# Substitutions in a nanobody designed against a RelE/ParE family toxin

The target was a type II toxin-antitoxin system RelE/ParE family toxin from Segatella.

Target sequence: MEIEWSLLASRQLNDVLDFVATEYGSITARKVFDKFDANVNSLLRNPNRGILDSDLSDSQFTVRHLQLFPNVLYYVVKGDSIIISAVMHYKQSPQTVYKTVMQSLERYR

Starting nanobody (VHH), numbered sequentially along the chain: QVQLQESGGGLVQAGGSLRLSCAASGYTVGDGINGWYRQAPGKEREFVAAISRRGSTNYADSVKGRFTISRDNAKNTVYLQMNSLKPEDTAVYYCAAFWARPSSLQRYWGQGTQVTVSS

All structures and changes in binding described here were computed predictions, not experimental observations.

## 1. Ile33→Trp and Trp99→Val

Combining Ile33→Trp in the nanobody's CDR1 with Trp99→Val in CDR3 gave a variant that ranked far worse than the starting design. Ile33 had rested against target Leu17, while Trp99 had only grazed target Asn14 and Phe33. The variant could not be placed reliably on the target. A bulky indole may have crowded Leu17, but neither substitution was tested alone. The starting sequence remained the working design.

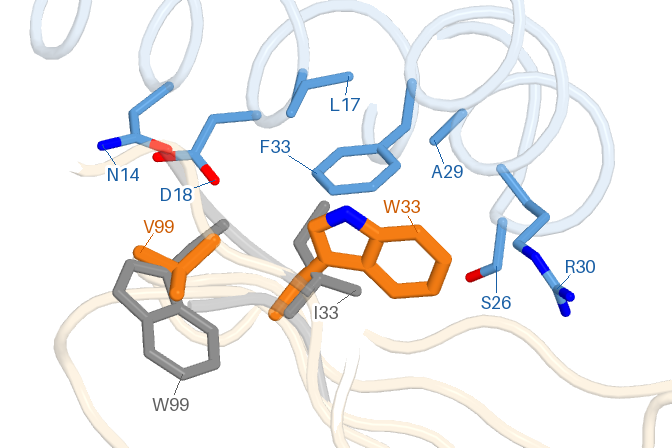
Ile33→Trp and Trp99→Val, with old side chains in gray, new ones in orange, and target residues, including Asn14, Leu17 and Phe33, in blue. In every panel, a dashed line is a polar contact in that particular model; the description keeps to bonds found in a majority of the models.

## 2. Arg53→Pro

With Arg53→Pro in CDR2, predicted affinity was far lower. The arginine had formed salt bridges with target Asp15 and Asp18, packed against Asn14 and Asp18, and hydrogen-bonded to the Asn14 backbone. No dependable complex emerged with proline. It lacks the charge and reach to engage this acidic stretch of helix, and its ring may also have distorted the loop.

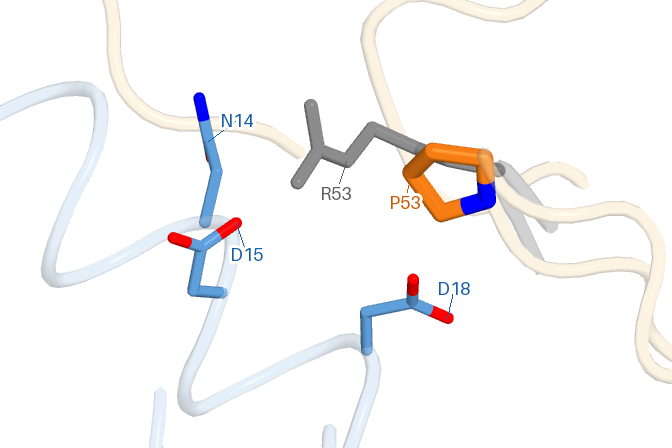
Arg53→Pro beside target Asn14, Asp15 and Asp18.

## 3. Ala100→Asn

The CDR3 substitution Ala100→Asn made the nanobody much less likely to bind, by the model. Alanine had nestled against target Ser10 and Leu13, with its backbone hydrogen-bonded to Asn14. The variant's binding geometry was uncertain, but a larger, polar side chain plausibly fitted poorly where the loop ran so close to the target helix.

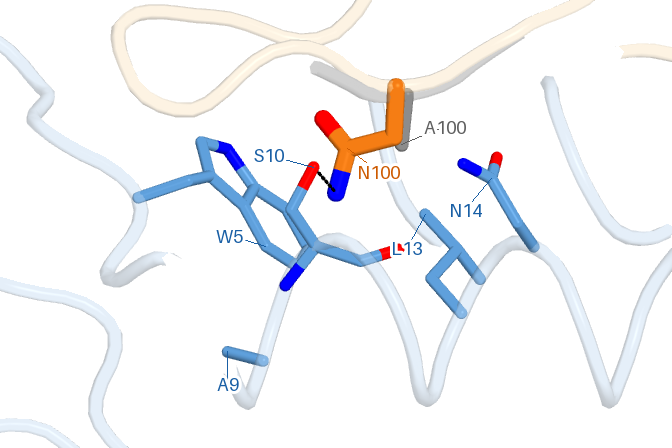
Ala100→Asn with target Trp5, Ala9, Ser10, Leu13 and Asn14.

## 4. Ser104→Gly

Ser104→Gly, also in CDR3, ranked far better and entered the working design. Serine and glycine alike only brushed target Trp5, and the contact changes lay elsewhere: binder Leu105 gained packing against target Phe36, while binder Arg54 lost its salt bridge with target Asp18. Glycine allows backbone conformations that are costly for other residues, so it may have let the loop seat the neighboring leucine more fully.

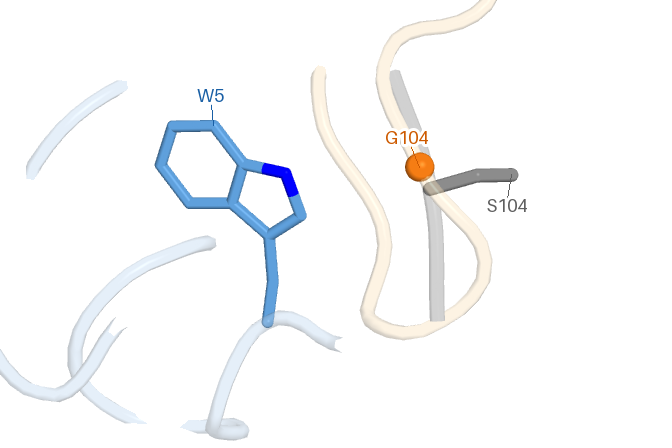
Ser104→Gly next to target Trp5.

## 5. Gly30→Ser and Ser52→Thr

The variant carrying Gly30→Ser in CDR1 and Ser52→Thr in CDR2 was expected to be a stronger binder, and both substitutions were carried forward. Position 30 had no persistent target contact before or after. Ser52 had skimmed target Asp18, Ala21 and Thr22, whereas threonine packed against Ala21. Its extra methyl group offered a reasonable explanation, although the two substitutions were never separated.

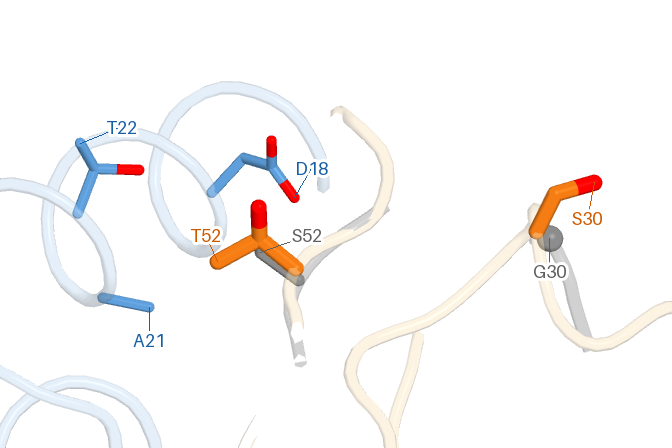
Ser52→Thr and Gly30→Ser, shown with target Asp18, Ala21 and Thr22.

## 6. Ser56→Asn

Predicted affinity was essentially unchanged by Ser56→Asn in CDR2. Asparagine preserved serine's packing against target Thr22 and added a hydrogen bond to it, but binder Thr52 lost its packing against target Ala21. The gain and loss may have offset each other. The working design kept Ser56.

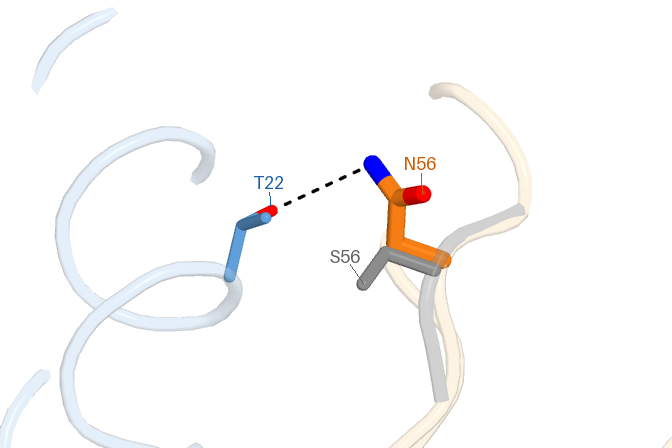
Ser56→Asn beside target Thr22.

## 7. Gly104→Tyr and Leu105→Tyr

Together, the CDR3 substitutions Gly104→Tyr and Leu105→Tyr were far inferior by the score. Gly104 had scarcely met target Trp5, but Leu105 had lain among target Trp5, Leu13, Phe33, Phe36 and Asp37. The model found no convincing arrangement for the variant. Adjacent aromatic rings could have overfilled this largely hydrophobic site or changed the shape of the loop.

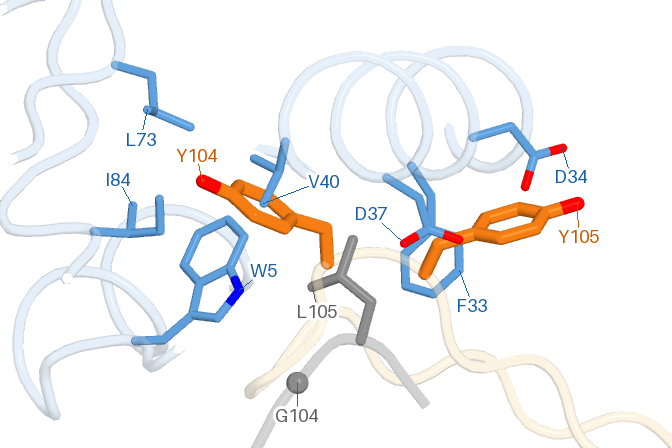
Leu105→Tyr and Gly104→Tyr laid onto the earlier design's pose, with target residues including Trp5, Phe33 and Asp37.

## 8. Ala50→Thr and Ala100→Thr

Pairing Ala50→Thr in CDR2 with Ala100→Thr in CDR3 lowered predicted affinity sharply. Ala50 had made only glancing contact with target Ser26, while Ala100 had fitted against target Ser10 and Leu13 and bonded to Asn14 through its backbone. The new contacts could not be assigned with confidence. Threonine branches close to the backbone and might have been awkward at either site.

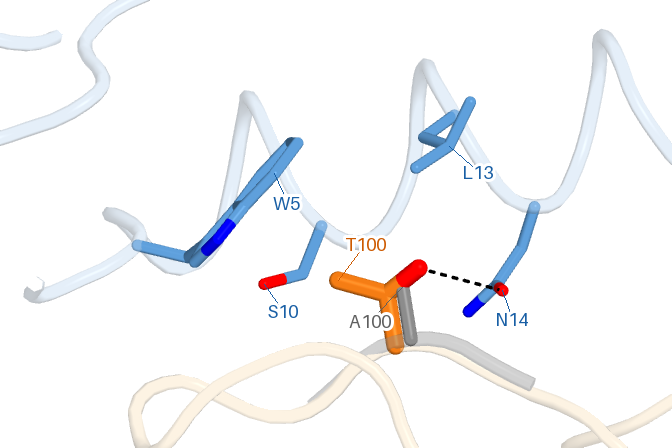
Ala100→Thr with target Trp5, Ser10, Leu13 and Asn14.

## 9. Arg54→Tyr

The CDR2 variant Arg54→Tyr ranked about level with the working design and was not adopted. A hydrogen bond from the Arg54 backbone to target Asp18 gave way to tyrosine packing against the same residue. Tolerance of so different a side chain suggested that a positive charge was not essential at position 54.

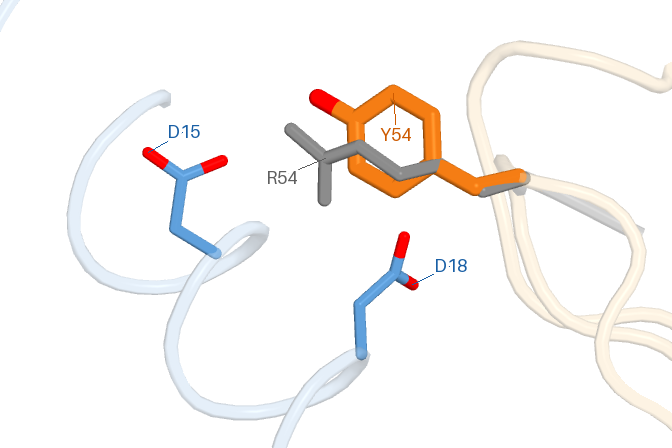
Arg54→Tyr near target Asp15 and Asp18.

## 10. Gly104→Tyr

On its own, Gly104→Tyr was expected to give a much weaker binder. Tyrosine, like glycine, made only marginal contact with target Trp5, so direct contacts did not explain the difference. Both serine and tyrosine had now fared far worse than glycine, which pointed to a need for flexibility or minimal bulk here. This substitution might also have sufficed to cause the decline in variant 7.

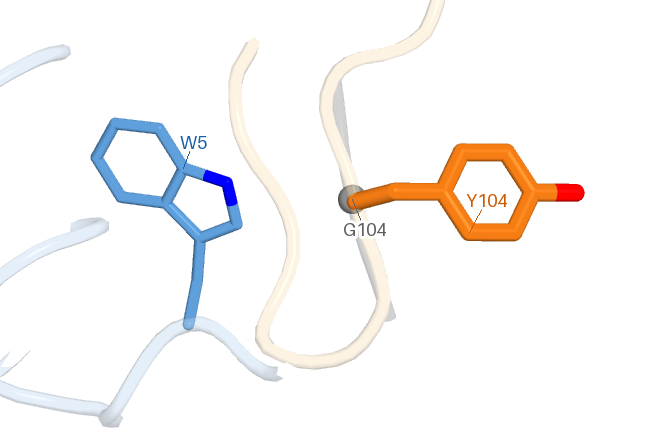
Gly104→Tyr next to target Trp5.

## 11. Arg53→Thr

Arg53→Thr in CDR2 was inferior to the working design by the score. Threonine retained the packing and backbone hydrogen bond with target Asp18 and made a further hydrogen bond to it. However, the salt bridges with target Asp15 and Asp18 disappeared, as did the contacts with Asn14. The short, neutral side chain apparently replaced only part of what arginine had supplied.

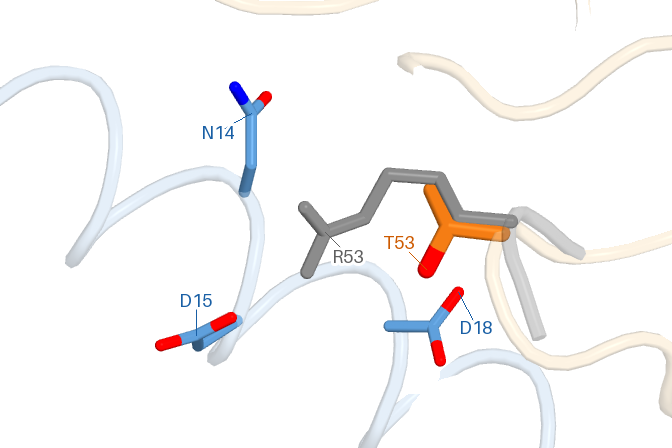
Arg53→Thr with target Asn14, Asp15 and Asp18.

## 12. Arg53→Lys

At the same position, Arg53→Lys ranked far worse than the working design. Lysine kept the salt bridge with target Asp15 and the packing and backbone hydrogen bond with Asp18, but lost the Asp18 salt bridge and the Asn14 contacts. Positive charge alone thus seemed insufficient, perhaps because arginine's broad guanidinium group can engage several partners at once. The contacts did not clearly explain why lysine cost more than threonine.

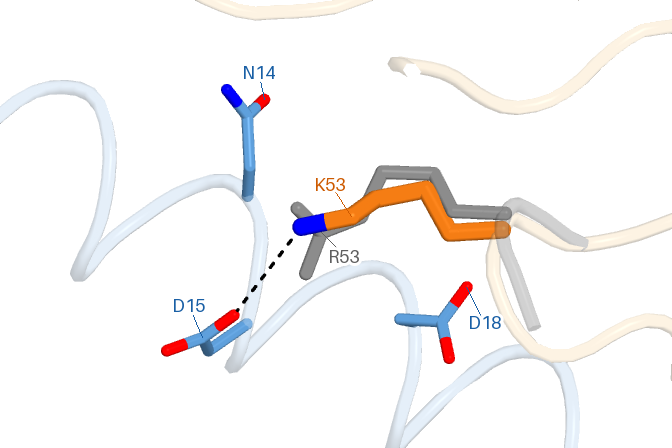
Arg53→Lys alongside target Asn14, Asp15 and Asp18.

## 13. Phe98→Tyr and Ala100→Thr

A nanobody with both Phe98→Tyr and Ala100→Thr in CDR3 was far less likely to bind, by the model. Tyr98 still lay against target Arg30 and Phe33 but lacked phenylalanine's contacts with Leu17 and Ala29. Thr100 kept alanine's contacts, adding packing against target Trp5 and another hydrogen bond to Asn14.

In CDR2, Thr52 and Asn58 lost their packing against target Ala21 and Gly25, respectively, while Asn58 gained hydrogen bonds to target Ser26 and the Ala21 backbone. The new polar contacts may have been poor compensation for lost nonpolar packing, although neither substitution could be blamed alone.

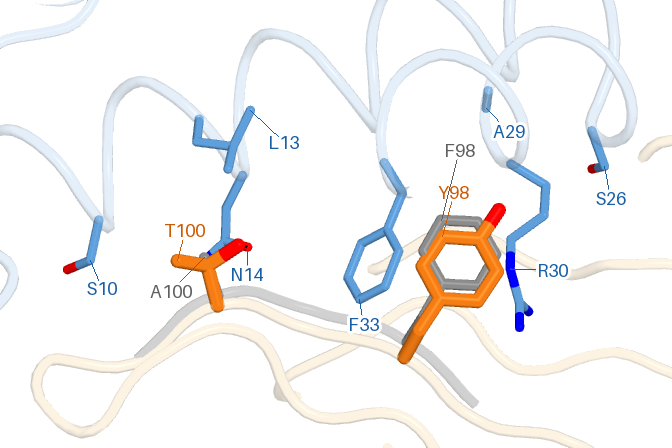
Phe98→Tyr and Ala100→Thr with target residues including Leu13, Asn14, Ala29, Arg30 and Phe33.

## 14. Arg107→Leu

After Arg107→Leu in CDR3, predicted affinity was higher, and leucine joined the working design. Arginine had packed against target Phe33 and formed salt bridges with Asp34 and Asp37, but it had also sat near the positive charge of target Arg30. Leucine gave up the salt bridges and packed against both Arg30 and Phe33. Relief of repulsion, together with nonpolar contact, probably outweighed the lost ion pairs.

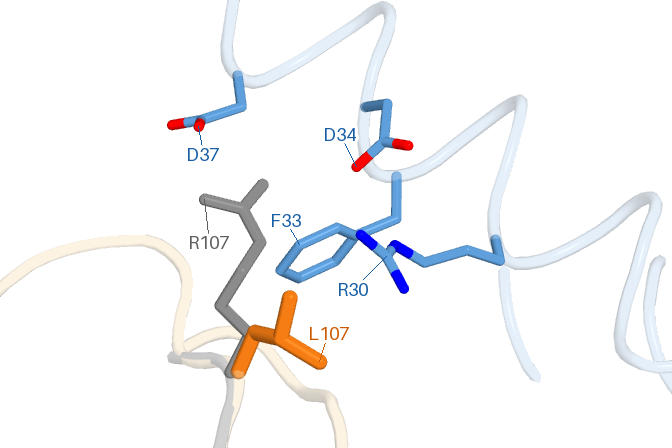
Arg107→Leu with target Arg30, Phe33, Asp34 and Asp37.

## 15. Gly104→Ser and Leu105→Phe

Introducing Gly104→Ser and Leu105→Phe into CDR3 produced a variant expected to be a far weaker binder. No reliable pose showed whether phenylalanine could occupy leucine's place among target Trp5, Leu13, Phe33, Phe36 and Asp37. Because serine at position 104 had already ranked far below glycine, the result said little about Phe105 itself.

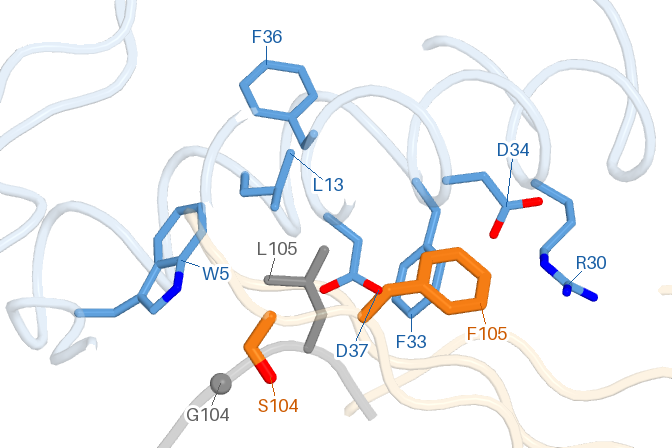
Leu105→Phe and Gly104→Ser superimposed on the earlier design's pose, with target residues including Trp5, Leu13, Phe33 and Phe36.

## 16. Arg101→Tyr

The CDR3 substitution Arg101→Tyr ranked worse, so arginine stayed. Both side chains touched target Trp5 and Ser10 only lightly, and the contacts offered no explanation for the decline.

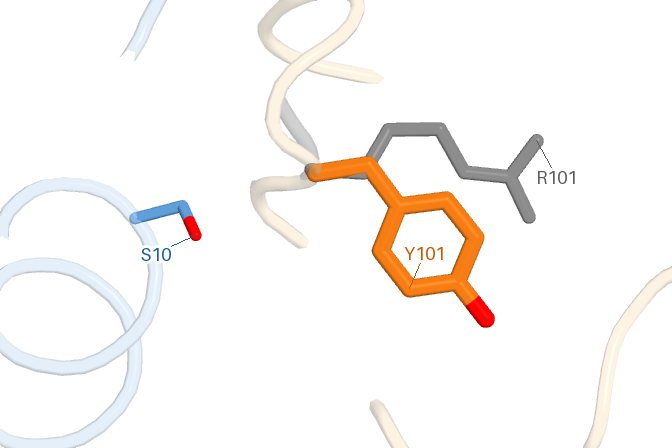
Arg101→Tyr near target Ser10.

## 17. Ala100→Tyr and Pro102→Leu

With Ala100→Tyr and Pro102→Leu in CDR3, the design was greatly inferior by the score. Ala100 had sat against the target helix at Ser10 and Leu13, while Pro102 had leaned on target Leu7 and shared a backbone-to-backbone hydrogen bond with Trp5. The variant's placement was unresolved. Tyrosine may have been too large, or removing proline may have loosened the loop beside the target strand.

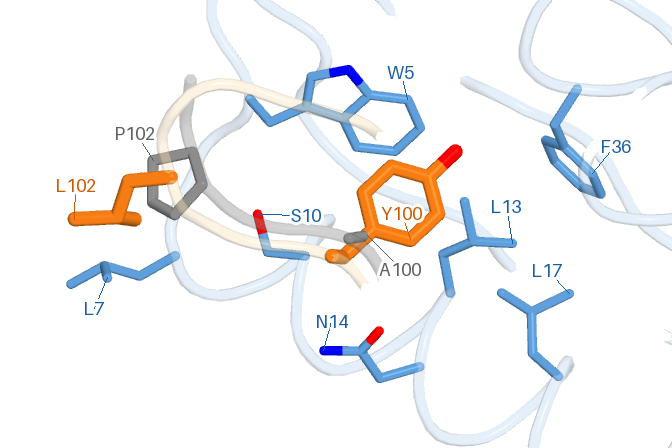
Ala100→Tyr and Pro102→Leu with target residues including Trp5, Leu7, Ser10, Leu13 and Asn14.

## 18. Leu107→Gln

Leu107→Gln in CDR3 left the nanobody less likely to bind, by the model. Glutamine maintained packing against target Arg30 and Phe33 and added a hydrogen bond to Arg30. That bond may not have repaid the cost of taking an amide out of water. As in the comparison with arginine, the site appeared to prefer a nonpolar side chain.

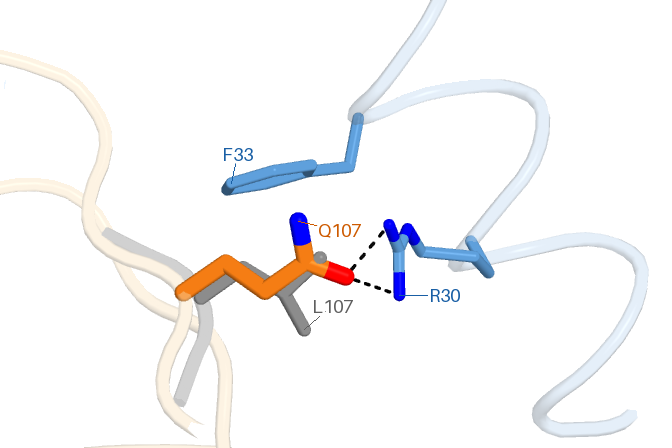
Leu107→Gln beside target Arg30 and Phe33.

## 19. Ala100→Tyr and Leu107→Met

For the CDR3 pair Ala100→Tyr and Leu107→Met, predicted affinity was much lower. Ala100 had contacted target Ser10, Leu13 and Asn14, and Leu107 had rested on target Arg30 and Phe33, but the variant yielded no trustworthy complex for comparison. Crowding at position 100 would have fitted the other results there, although methionine's contribution remained unknown. Neither substitution was kept.

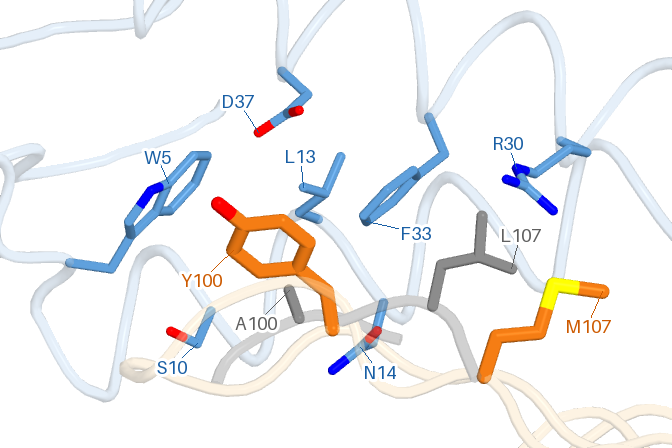
Ala100→Tyr and Leu107→Met with target residues including Ser10, Leu13, Asn14, Arg30 and Phe33.

## The final design and the target's preferences

The best design overall was variant 14, which carried Gly30→Ser, Ser52→Thr, Ser104→Gly and Arg107→Leu. It ranked far better than the start, and its interface was predicted with confidence.

Final sequence: QVQLQESGGGLVQAGGSLRLSCAASGYTVSDGINGWYRQAPGKEREFVAAITRRGSTNYADSVKGRFTISRDNAKNTVYLQMNSLKPEDTAVYYCAAFWARPSGLQLYWGQGTQVTVSS

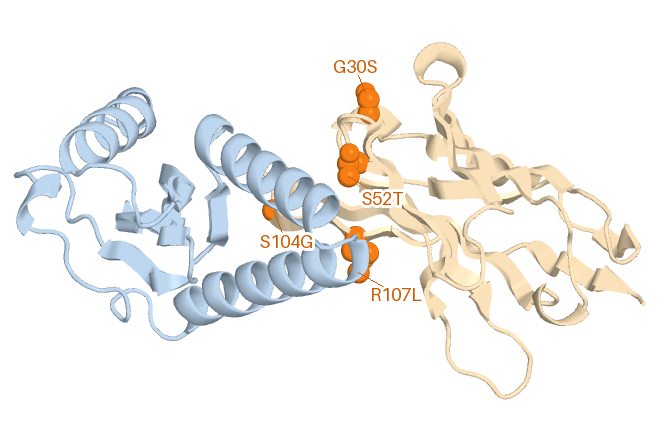
The whole final complex, with the target in pale blue, the binder in pale orange, and side chains that differ from the start as orange spheres.

The predictions favored a nonpolar CDR3 face. Binder Phe98 covered target Leu17, Ala29, Arg30 and Phe33, and binder Leu105 lay among target Trp5, Leu13, Phe33 and Phe36, although neither was varied alone. At binder position 107, beside target Arg30 and Phe33, leucine was preferred to charged arginine or polar glutamine. Small residues appeared to let this loop fit: glycine was strongly favored at 104, and alanine at 100 lay close against the target helix. Binder Pro102 met the target backbone at Trp5.

In CDR2, the predictions favored arginine at 53 to engage target Asn14, Asp15 and Asp18, and even lysine was no replacement. Thr52, against target Ala21, was favored in combination with Ser30 in CDR1, while position 54 tolerated tyrosine and 56 tolerated asparagine. Binder Ile33, Phe47 and Asn58 completed the modelled interface at target Leu17 and Gly25 to Ile27.

The predictions argued against replacing binder Arg53 or Gly104, placing tyrosine at 101, or enlarging Ala100, though only asparagine was tested alone at that last position. They also gave no reason to trade nonpolar packing for extra hydrogen bonds or salt bridges.